# Editing an antibody Fv against transcription elongation factor 1 homolog

The site on metazoan transcription elongation factor 1 homolog posed a problem of mixed chemistry. Its strands placed hydrophobic side chains beside acidic and hydroxyl groups, and its loops added cysteines, a histidine and a phenylalanine. A binder had to cover the nonpolar surface without stranding the polar groups. All structures and binding effects described here were computed, and none was measured.

Target sequence: MGQRKSKPKPPPKKKMTGILETQFTCPFCNHEKSCDVKMDRARNTGVISCTVCLEDFQTPIKCQSESVDVYSDWIDAFEAANQ

Starting Fv: VH: QVQLVESGPALVKPTQTLTLTCSFSGFSVSSSSLIISWIRQPPGKALEWLALIYQFDIKRYSSSLKTRLTISKDTSKSQVVLTMTNMDPVDTATYYCARIEKYREEGSVAFDLWGRGTLVTVSS VL: QPVLTQPPSASGTPGQRVTISCSGSSSLPEDYSASWYQQVPGTAPKLLIYGNSNRPSGVPDRFSGSKSATSASLAISGLQSEDEADYYCAAVDTSDGNSFVFGGGTKLTVL

The two are predicted to dock like this:
């Protein structure tokens, strides 16, 4: 069970390779639509990075994971580090 | 004490592949925050960004040159390597490696440490 | 491709204040942080300003940076002969797949 605290709704799955439509706001610099997600399903690893401030994060993923789940994990880690 | 040093051939023939090495010392190569970039400058012209590499094998390339560029990191040798295929006389330039520093309070980045550069001439 | 526009040259006399502008061609400048570099001819660039207005350690406080909505500026007060160099602005560029763009450079002459 994945807990998705304060997350945006996942994008529709079937609009081409609509990764660009789900670009996210960086928690460090707050620049909108600045984050790239790479999903390495062979290694069960998701990587997200900001194209503006170059902050990044790596997290495990499952076969059903989506880019928004990687972003949510990043936000959760960011919030935990700032408490 | 902290240094970046570029090395590679001074002269390359057209169509050959250029391989440049950036060697760094005076800081931990295993640091996950180390970001290395390549920039070039044709004689008498402006700086042009080429590529960067940092942790998790994240790599980015100039959109105009991306089909010709490959960047890689060898942490065991404290080196970053840039390869540029199909060299042409217009690629004659001084090639720099530089460190990108993250300024988290600002949410910004900048090239805070530069190598001395290495001039690569592509013969006509 | 996004362009950062700088005047190709600037000049001043010792003791004066000189300002170099850097402006973008689109909405890119509104969303970017500028950095500034000094390049003495024959040498590598040196960081002067990051995050629009911050000086790294070792840069004299007579160098200052600022940003308005669409342009960034580098100001050099108390101009000295050793300030004669080329000056470049840079910014992150996300609009066409690049990570960075440099301005065309400004050659500063100290008269």
């Amino acid at each position: 069970m994945g807990q998705r605290k304060s997350k945006p709704k996942p994008p529709p799955k079937k609009k081409m390779t609509g990764i660009l439509e789900t670009q996210f706001t960086c928690p460090f610099c707050n620049h909108e639509k600045s984050c790239d997600v790479k999903m390495d399903r062979a290694r069960n690893t998701g990587v997200i990075s900001c194209t503006v401030c170059l902050e990044d994060f790596q997290t495990p993923i499952k076969c059903q994971s989506e880019s928004v789940d990687v972003y949510s994990d990043w936000i959760d880690a960011f919030e935990a580090a700032n408490q | 004490q902290v240094q970046l040093v570029e090395s590679g051939p001074a002269l390359v023939k057209p169509t050959q592949t250029l391989t440049l090495t950036c060697s760094f010392s005076g800081f931990s190569v295993s640091s996950s925050s180390l970001i290395i970039s390549w920039i070039r400058q044709p004689p008498g012209k402006a700086l042009e960004w080429l590529a960067l590499i940092y942790q998790f094998d994240i790599k980015r390339y100039s959109s105009s040159l991306k089909t010709r560029l490959t960047i890689s990191k060898d942490t065991s040798k404290s080196q970053v390597v840039l390869t540029m295929t199909n060299m042409d006389p217009v690629d004659t330039a001084t090639y720099y490696c530089a460190r990108i520093e993250k300024y988290r309070e600002e949410g910004s980045v900048a090239f805070d440490l530069w190598g001395r550069g290495t001039l690569v001439t592509v013969s006509s | 491709q996004p362009v950062l526009t700088q005047p190709p040259s600037a000049s001043g006399t010792p003791g004066q204040r000189v300002t170099i502008s850097c402006s973008g061609s689109s909405s890119l400048p509104e969303d970017y942080s500028a950095s500034w570099y000094q390049q003495v001819p024959g040498t590598a660039p040196k960081l002067l300003i990051y995050g629009n207005s911050n000086r790294p350690s070792g840069v004299p406080d007579r160098f200052s940076g600022s940003k308005s909505a669409t342009s960034a500026s580098l100001a050099i007060s108390g101009l000295q002969s050793e300030d004669e160099a080329d000056y470049y602005c840079a910014a992150v560029d996300t609009s066409d797949g690049n990570s960075f763009v440099f301005g065309g450079g400004t050659k500063l002459t100290v008269l």

HC and LC mark the binder's heavy and light chains, each numbered sequentially rather than by an antibody convention. Each design was made from, and compared with, the best one so far, called the template.

## HC R60N and HC R104F

Predicted binding by the HC R60N, R104F design trailed far behind that of the template. HC R60 had hydrogen-bonded to target S49, while HC R104 had lain against target F28 and formed a salt bridge with E55. Neither replacement could supply a positive charge, but no reliable pose emerged to show which mattered.

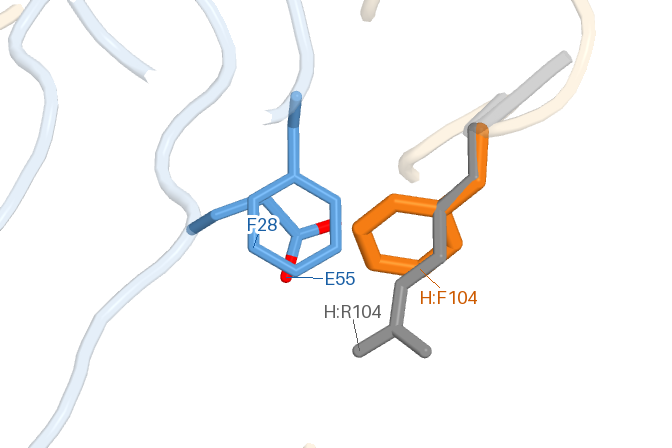
HC R104F is overlaid on the template's pose near target F28 and E55, with the old side chain gray, the new one orange and target residues blue. Each close-up shows one of several predicted models, with close polar atoms joined by dashes; only those that persist from model to model count as bonds in the text.

## HC Y54R and HC F56I

Once HC Y54R and F56I were introduced, the Fv became a weaker binder in the model. The tyrosine had covered target S49, L54 and D56, and the phenylalanine had spanned target V47, D56, F57 and Q58. Losing both rings may have cost too much strand coverage, although the new pose was uncertain.

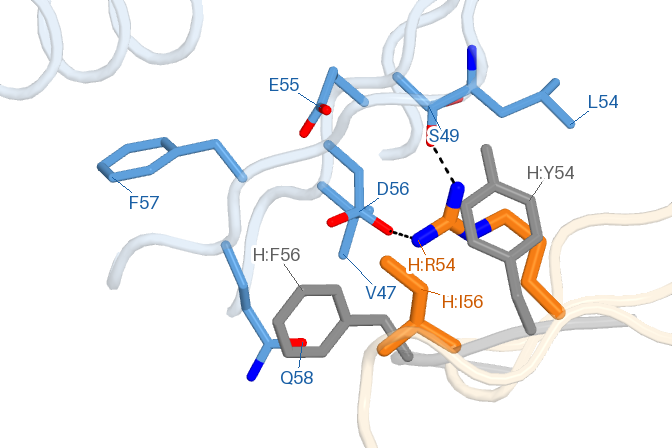
HC Y54R and F56I are shown with target V47, S49 and L54 through Q58.

## HC Y54K

The computed result of HC Y54K was improved binding, and this design became the template. Lysine kept the tyrosine's contact with target L54, added hydrogen bonds to that residue's backbone and to S49, and formed a salt bridge with D56. A slender, charged chain plausibly suited these polar groups better than a ring. Elsewhere, LC N98 replaced LC T94 against target T51, and HC R60 released target S49.

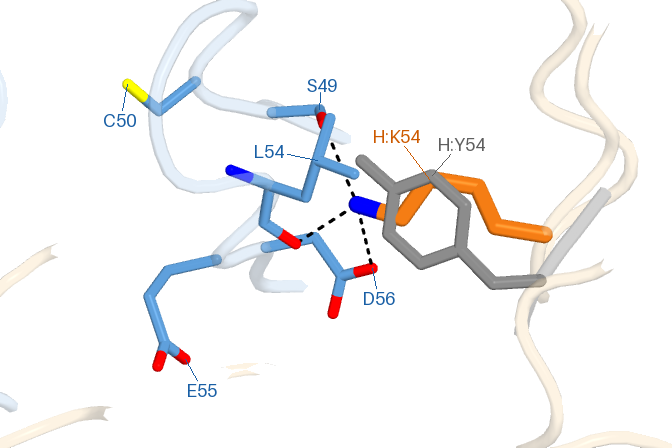
HC Y54K is shown with target S49, C50, L54, E55 and D56.

## HC R104L

One would expect the HC R104L design to bind more weakly than the template, which was retained. Leucine still rested against target F28 and E55 but could not form the salt bridge, suggesting that charge mattered here beyond simple contact.

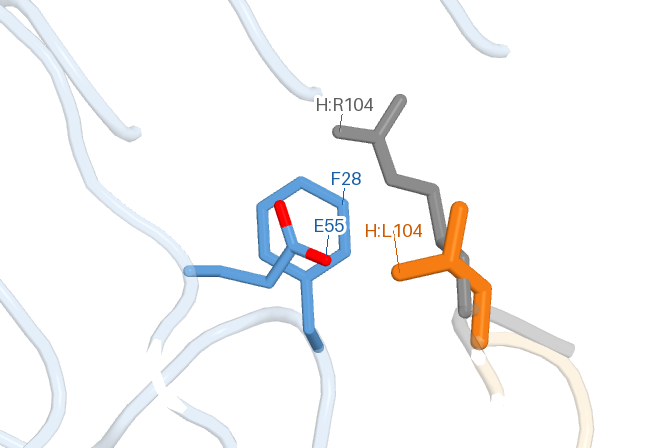
HC R104L is shown with target F28 and E55.

## HC I35V and HC I100F

Against the template, the HC I35V, I100F design lost heavily on predicted affinity. Both isoleucines had pressed against target L54. Shrinking one and enlarging the other may have spoiled the fit around that leucine, though the model could not place the variant with confidence.

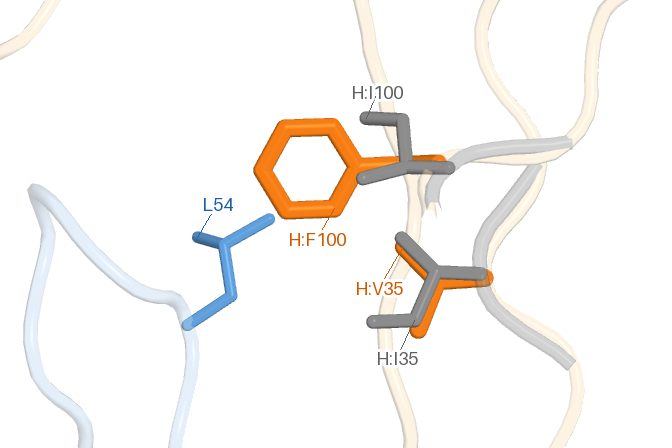
HC I35V and I100F are overlaid on the template's pose near target L54.

## HC I100L and HC K102G

Modelled binding by the HC I100L, K102G design fell far short of the template's. Both original residues had touched target L54, and the lysine had also paired with target E55. Glycine offered neither bulk nor charge, a likely cost, but no dependable pose was obtained and leucine's share remained unknown.

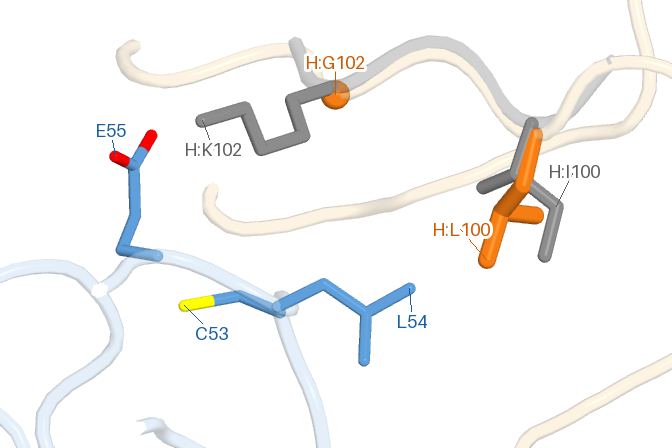
HC I100L and K102G are overlaid on the template's pose near target C53, L54 and E55.

## HC F56M and HC K102N

With HC F56M and K102N, the Fv became a much weaker binder by prediction. The edits removed a ring lying across target V47, D56 and Q58, and the lysine charge facing target E55. Either loss could have been responsible, and the pose was unresolved.

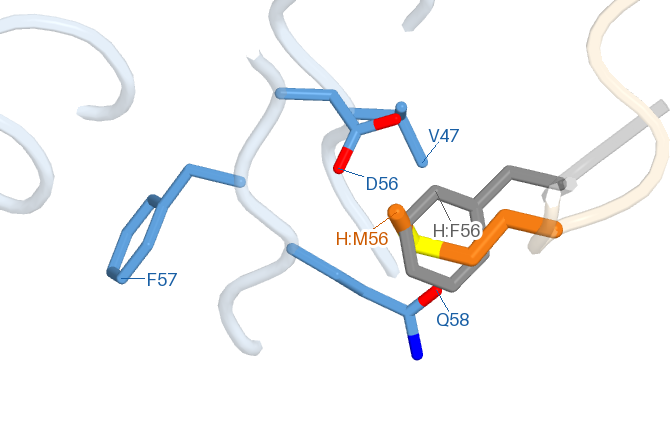
HC F56M is shown with target V47, D56, F57 and Q58.

## HC G107S and LC Y32R

The predicted effect of HC G107S with LC Y32R was improved binding, and both edits were carried forward. The glycine had only grazed the target loops, whereas serine hydrogen-bonded to the backbone of target F28 and met C29. The tyrosine had lacked a steady contact, whereas arginine hydrogen-bonded to target H31 and lay along H31 and V52.

The LC D31 backbone also bonded to target H31, and HC I58 gained strand contacts. Better anchoring of the loops apparently outweighed the loss of HC R104's contacts, although neither edit could be credited alone.

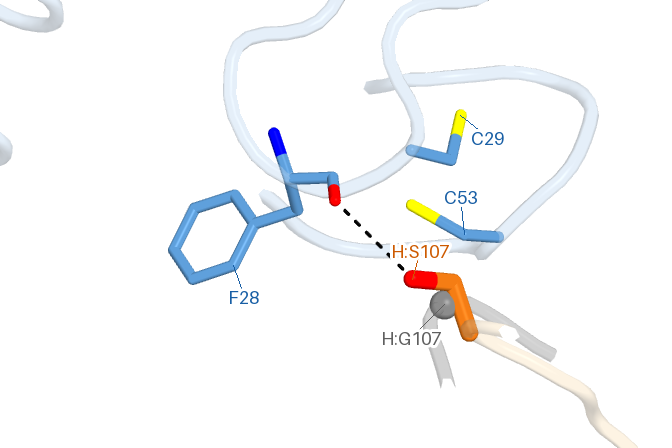
HC G107S is shown with target F28, C29 and C53.

## HC R60Y and LC T94Q

The HC R60Y, LC T94Q design would be expected to bind less tightly than the template. HC R60, by then salt-bridged to target D36, gave way to a tyrosine that bonded to target S49 and touched T51. The glutamine left target T51 to bond with H31, against which LC R32 no longer rested. The new hydrogen bonds seemingly did not repay these losses.

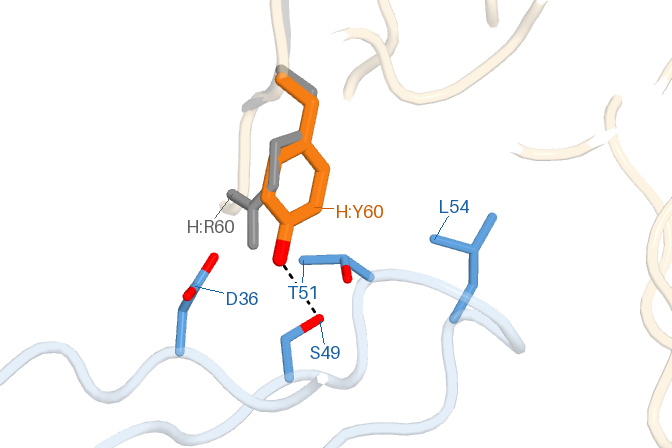
HC R60Y is shown with target D36, S49, T51 and L54.

## HC R60G and LC F100I

Compared with the template, the HC R60G, LC F100I design lost on computed affinity. Glycine gave up the salt bridge to target D36, and isoleucine lost the phenylalanine's contact with target L54. Both were probably too short, as neither touched the target steadily.

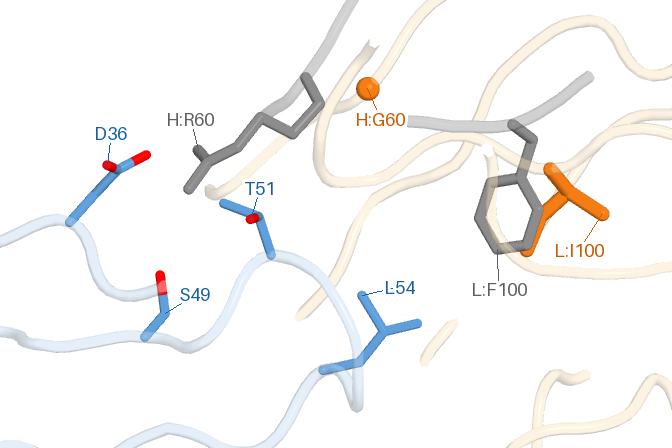
HC R60G and LC F100I are shown with target D36, S49, T51 and L54.

## HC K54G and HC F56Y

Predicted binding by the HC K54G, F56Y design surpassed that of the template, which it replaced. Glycine surrendered the lysine's hydrogen bonds and its salt bridge to target D56, while tyrosine covered the same target residues as phenylalanine: V47, D56, F57 and Q58. The contacts did not explain the gain. Since lysine and glycine had both featured in improvements, relief from the original ring at HC 54 may have mattered more than any particular bond.

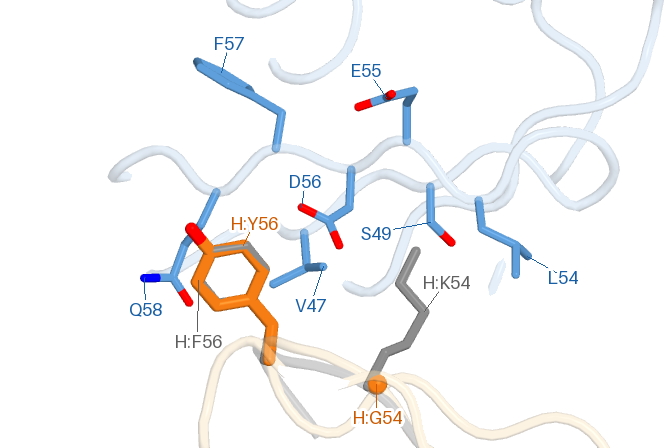
HC K54G and F56Y are shown with target V47, S49 and L54 through Q58.

## HC Y56F and LC R32F

Introducing HC Y56F and LC R32F made the Fv a weaker binder in the model. The ring at HC 56 kept its contacts, but phenylalanine at LC 32 lost the arginine's hold on target H31 and V52. The neighboring LC D31 backbone bond also disappeared, pointing to the light-chain edit as the likelier cause.

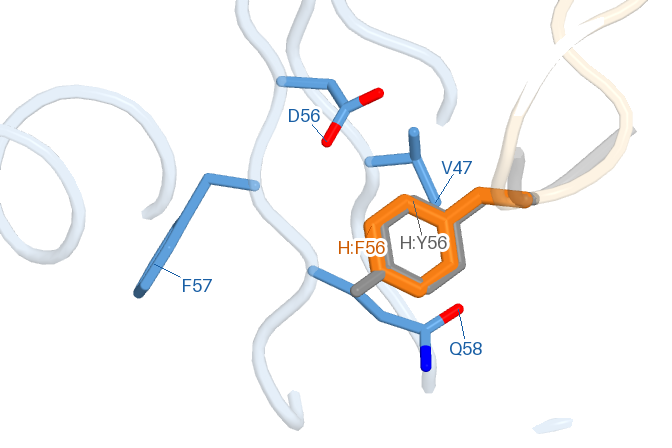
HC Y56F is shown with target V47, D56, F57 and Q58.

## HC Q55R

For HC Q55R, the prediction was essentially unchanged binding, and the template stood. Arginine exchanged glutamine's hydrogen bond to target D56 for a salt bridge and side-chain contact. The cost of desolvating and ordering a long, charged chain may have offset that attraction.

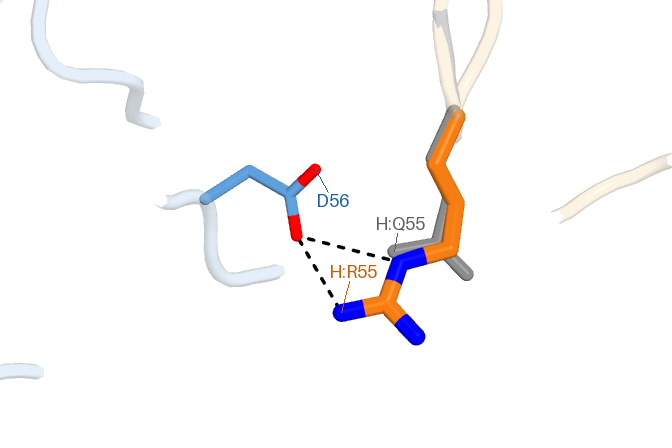
HC Q55R is shown with target D56.

## LC R32Y

One would expect LC R32Y to weaken binding relative to the template. Restoring tyrosine removed this position's contacts with target H31 and V52, along with the LC D31 backbone bond. This single edit isolated the value of arginine, whose reach and hydrogen-bond donors probably suited the loop better than either ring.

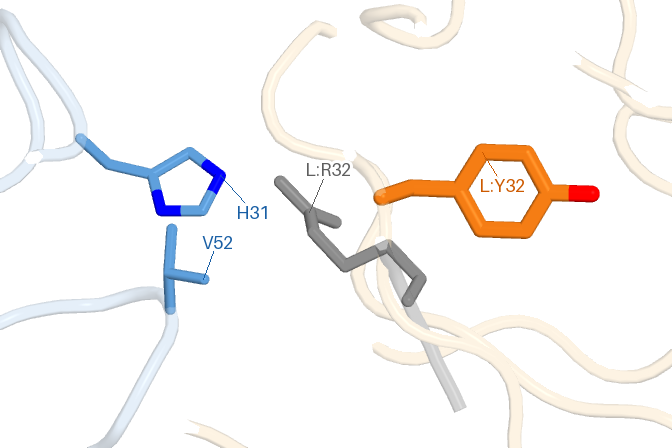
LC R32Y is shown with target H31 and V52.

## LC S99I and LC F100I

Against the template, the LC S99I, F100I design lost on modelled affinity. Serine had made no steady contact, and its replacement merely brushed target T51. Isoleucine at LC 100 again failed to engage target L54, so a hydrophobic contact was given up for little return.

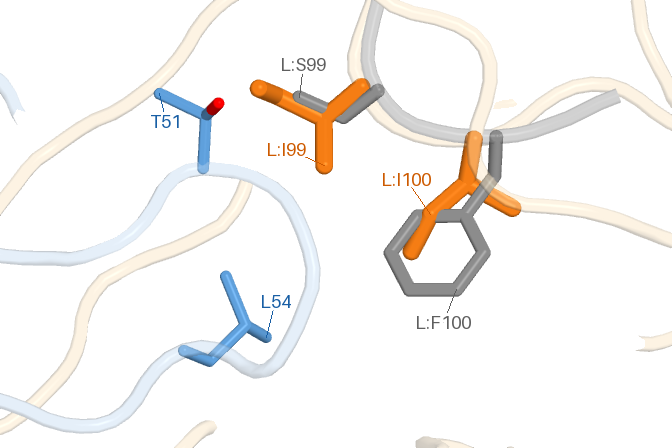
LC S99I and F100I are shown with target T51 and L54.

## LC V92S and LC D93G

Computed binding by the LC V92S, D93G design trailed that of the template. Serine traded valine's nonpolar contact with target V52 for a hydrogen bond to its backbone. Glycine, replacing an aspartate without steady contacts, only skimmed target T51 and V52, and LC T94 left T51. Lost packing or a looser CDR-L3 could have accounted for the decline.

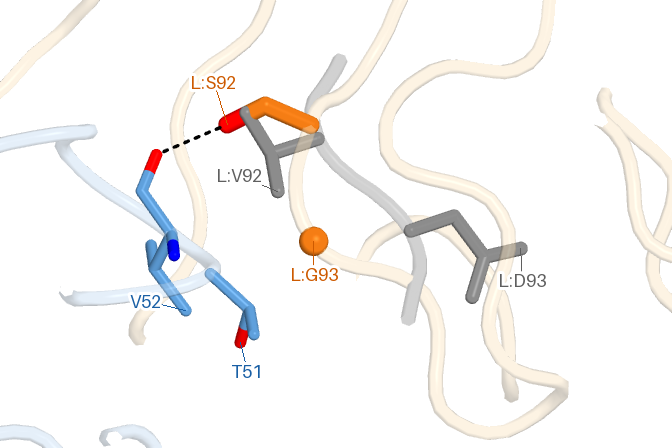
LC V92S and D93G are shown with target T51 and V52.

## HC Q55R and LC S99I

Once HC Q55R and LC S99I were combined, the Fv was predicted to bind more weakly than the template. Arginine again paired with target D56, and isoleucine hardly reached target T51. Because HC Q55R alone had been neutral, LC S99I was the probable liability, though its sparse contacts did not show why.

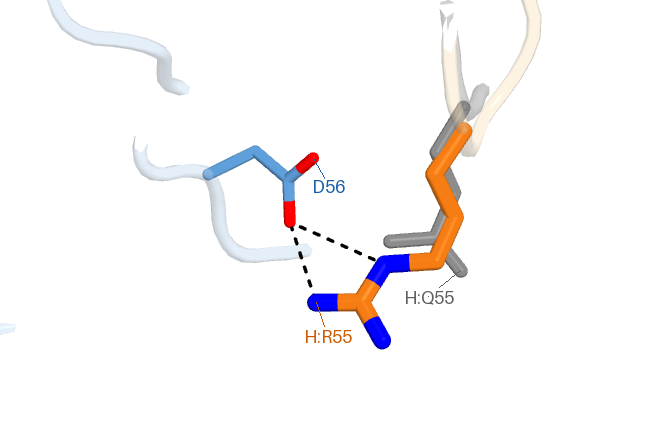
HC Q55R is shown with target D56.

## What the target asked of a binder

The best design carried HC Y54G, F56Y and G107S with LC Y32R. Its predicted binding was far better than that of the starting Fv, and its interface was modelled with moderate confidence.

Final Fv: VH: QVQLVESGPALVKPTQTLTLTCSFSGFSVSSSSLIISWIRQPPGKALEWLALIGQYDIKRYSSSLKTRLTISKDTSKSQVVLTMTNMDPVDTATYYCARIEKYREESSVAFDLWGRGTLVTVSS VL: QPVLTQPPSASGTPGQRVTISCSGSSSLPEDRSASWYQQVPGTAPKLLIYGNSNRPSGVPDRFSGSKSATSASLAISGLQSEDEADYYCAAVDTSDGNSFVFGGGTKLTVL

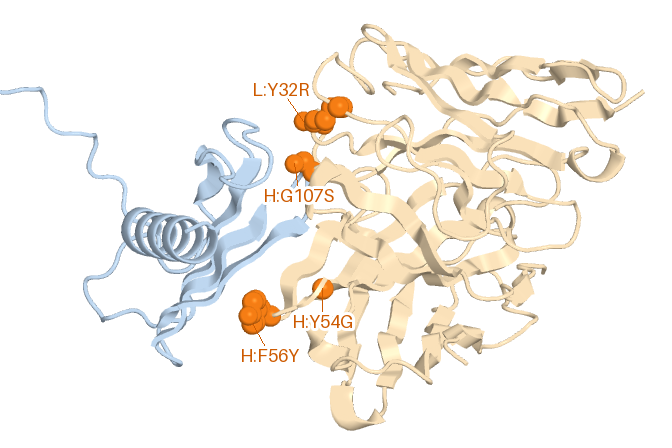
The final complex is shown with the target pale blue, the binder pale orange and side chains that differ from the start as orange spheres.

The predictions favored a hydrophobic collar around target L54, built from HC I35, I100 and V109 and LC F100, with LC V92 against target V52. They favored an aromatic ring at HC 56 across the strands, and positive side chains at HC 60 for target D36 and at HC 102 and 104 for target E55. Target D56 was served about equally by glutamine or arginine at HC 55, and HC 54 needed no side chain when HC 56 was tyrosine. At the loops, the preferred design offered arginine at LC 32 to target H31 and serine at HC 107 to the target F28 backbone.

The predictions argued against rings at LC 32, leucine at HC 104 and probably isoleucine at LC 99. Designs that reshaped the collar, removed the HC 56 ring or neutralized HC 60 or 102 also fared worse, although that evidence came only from paired edits.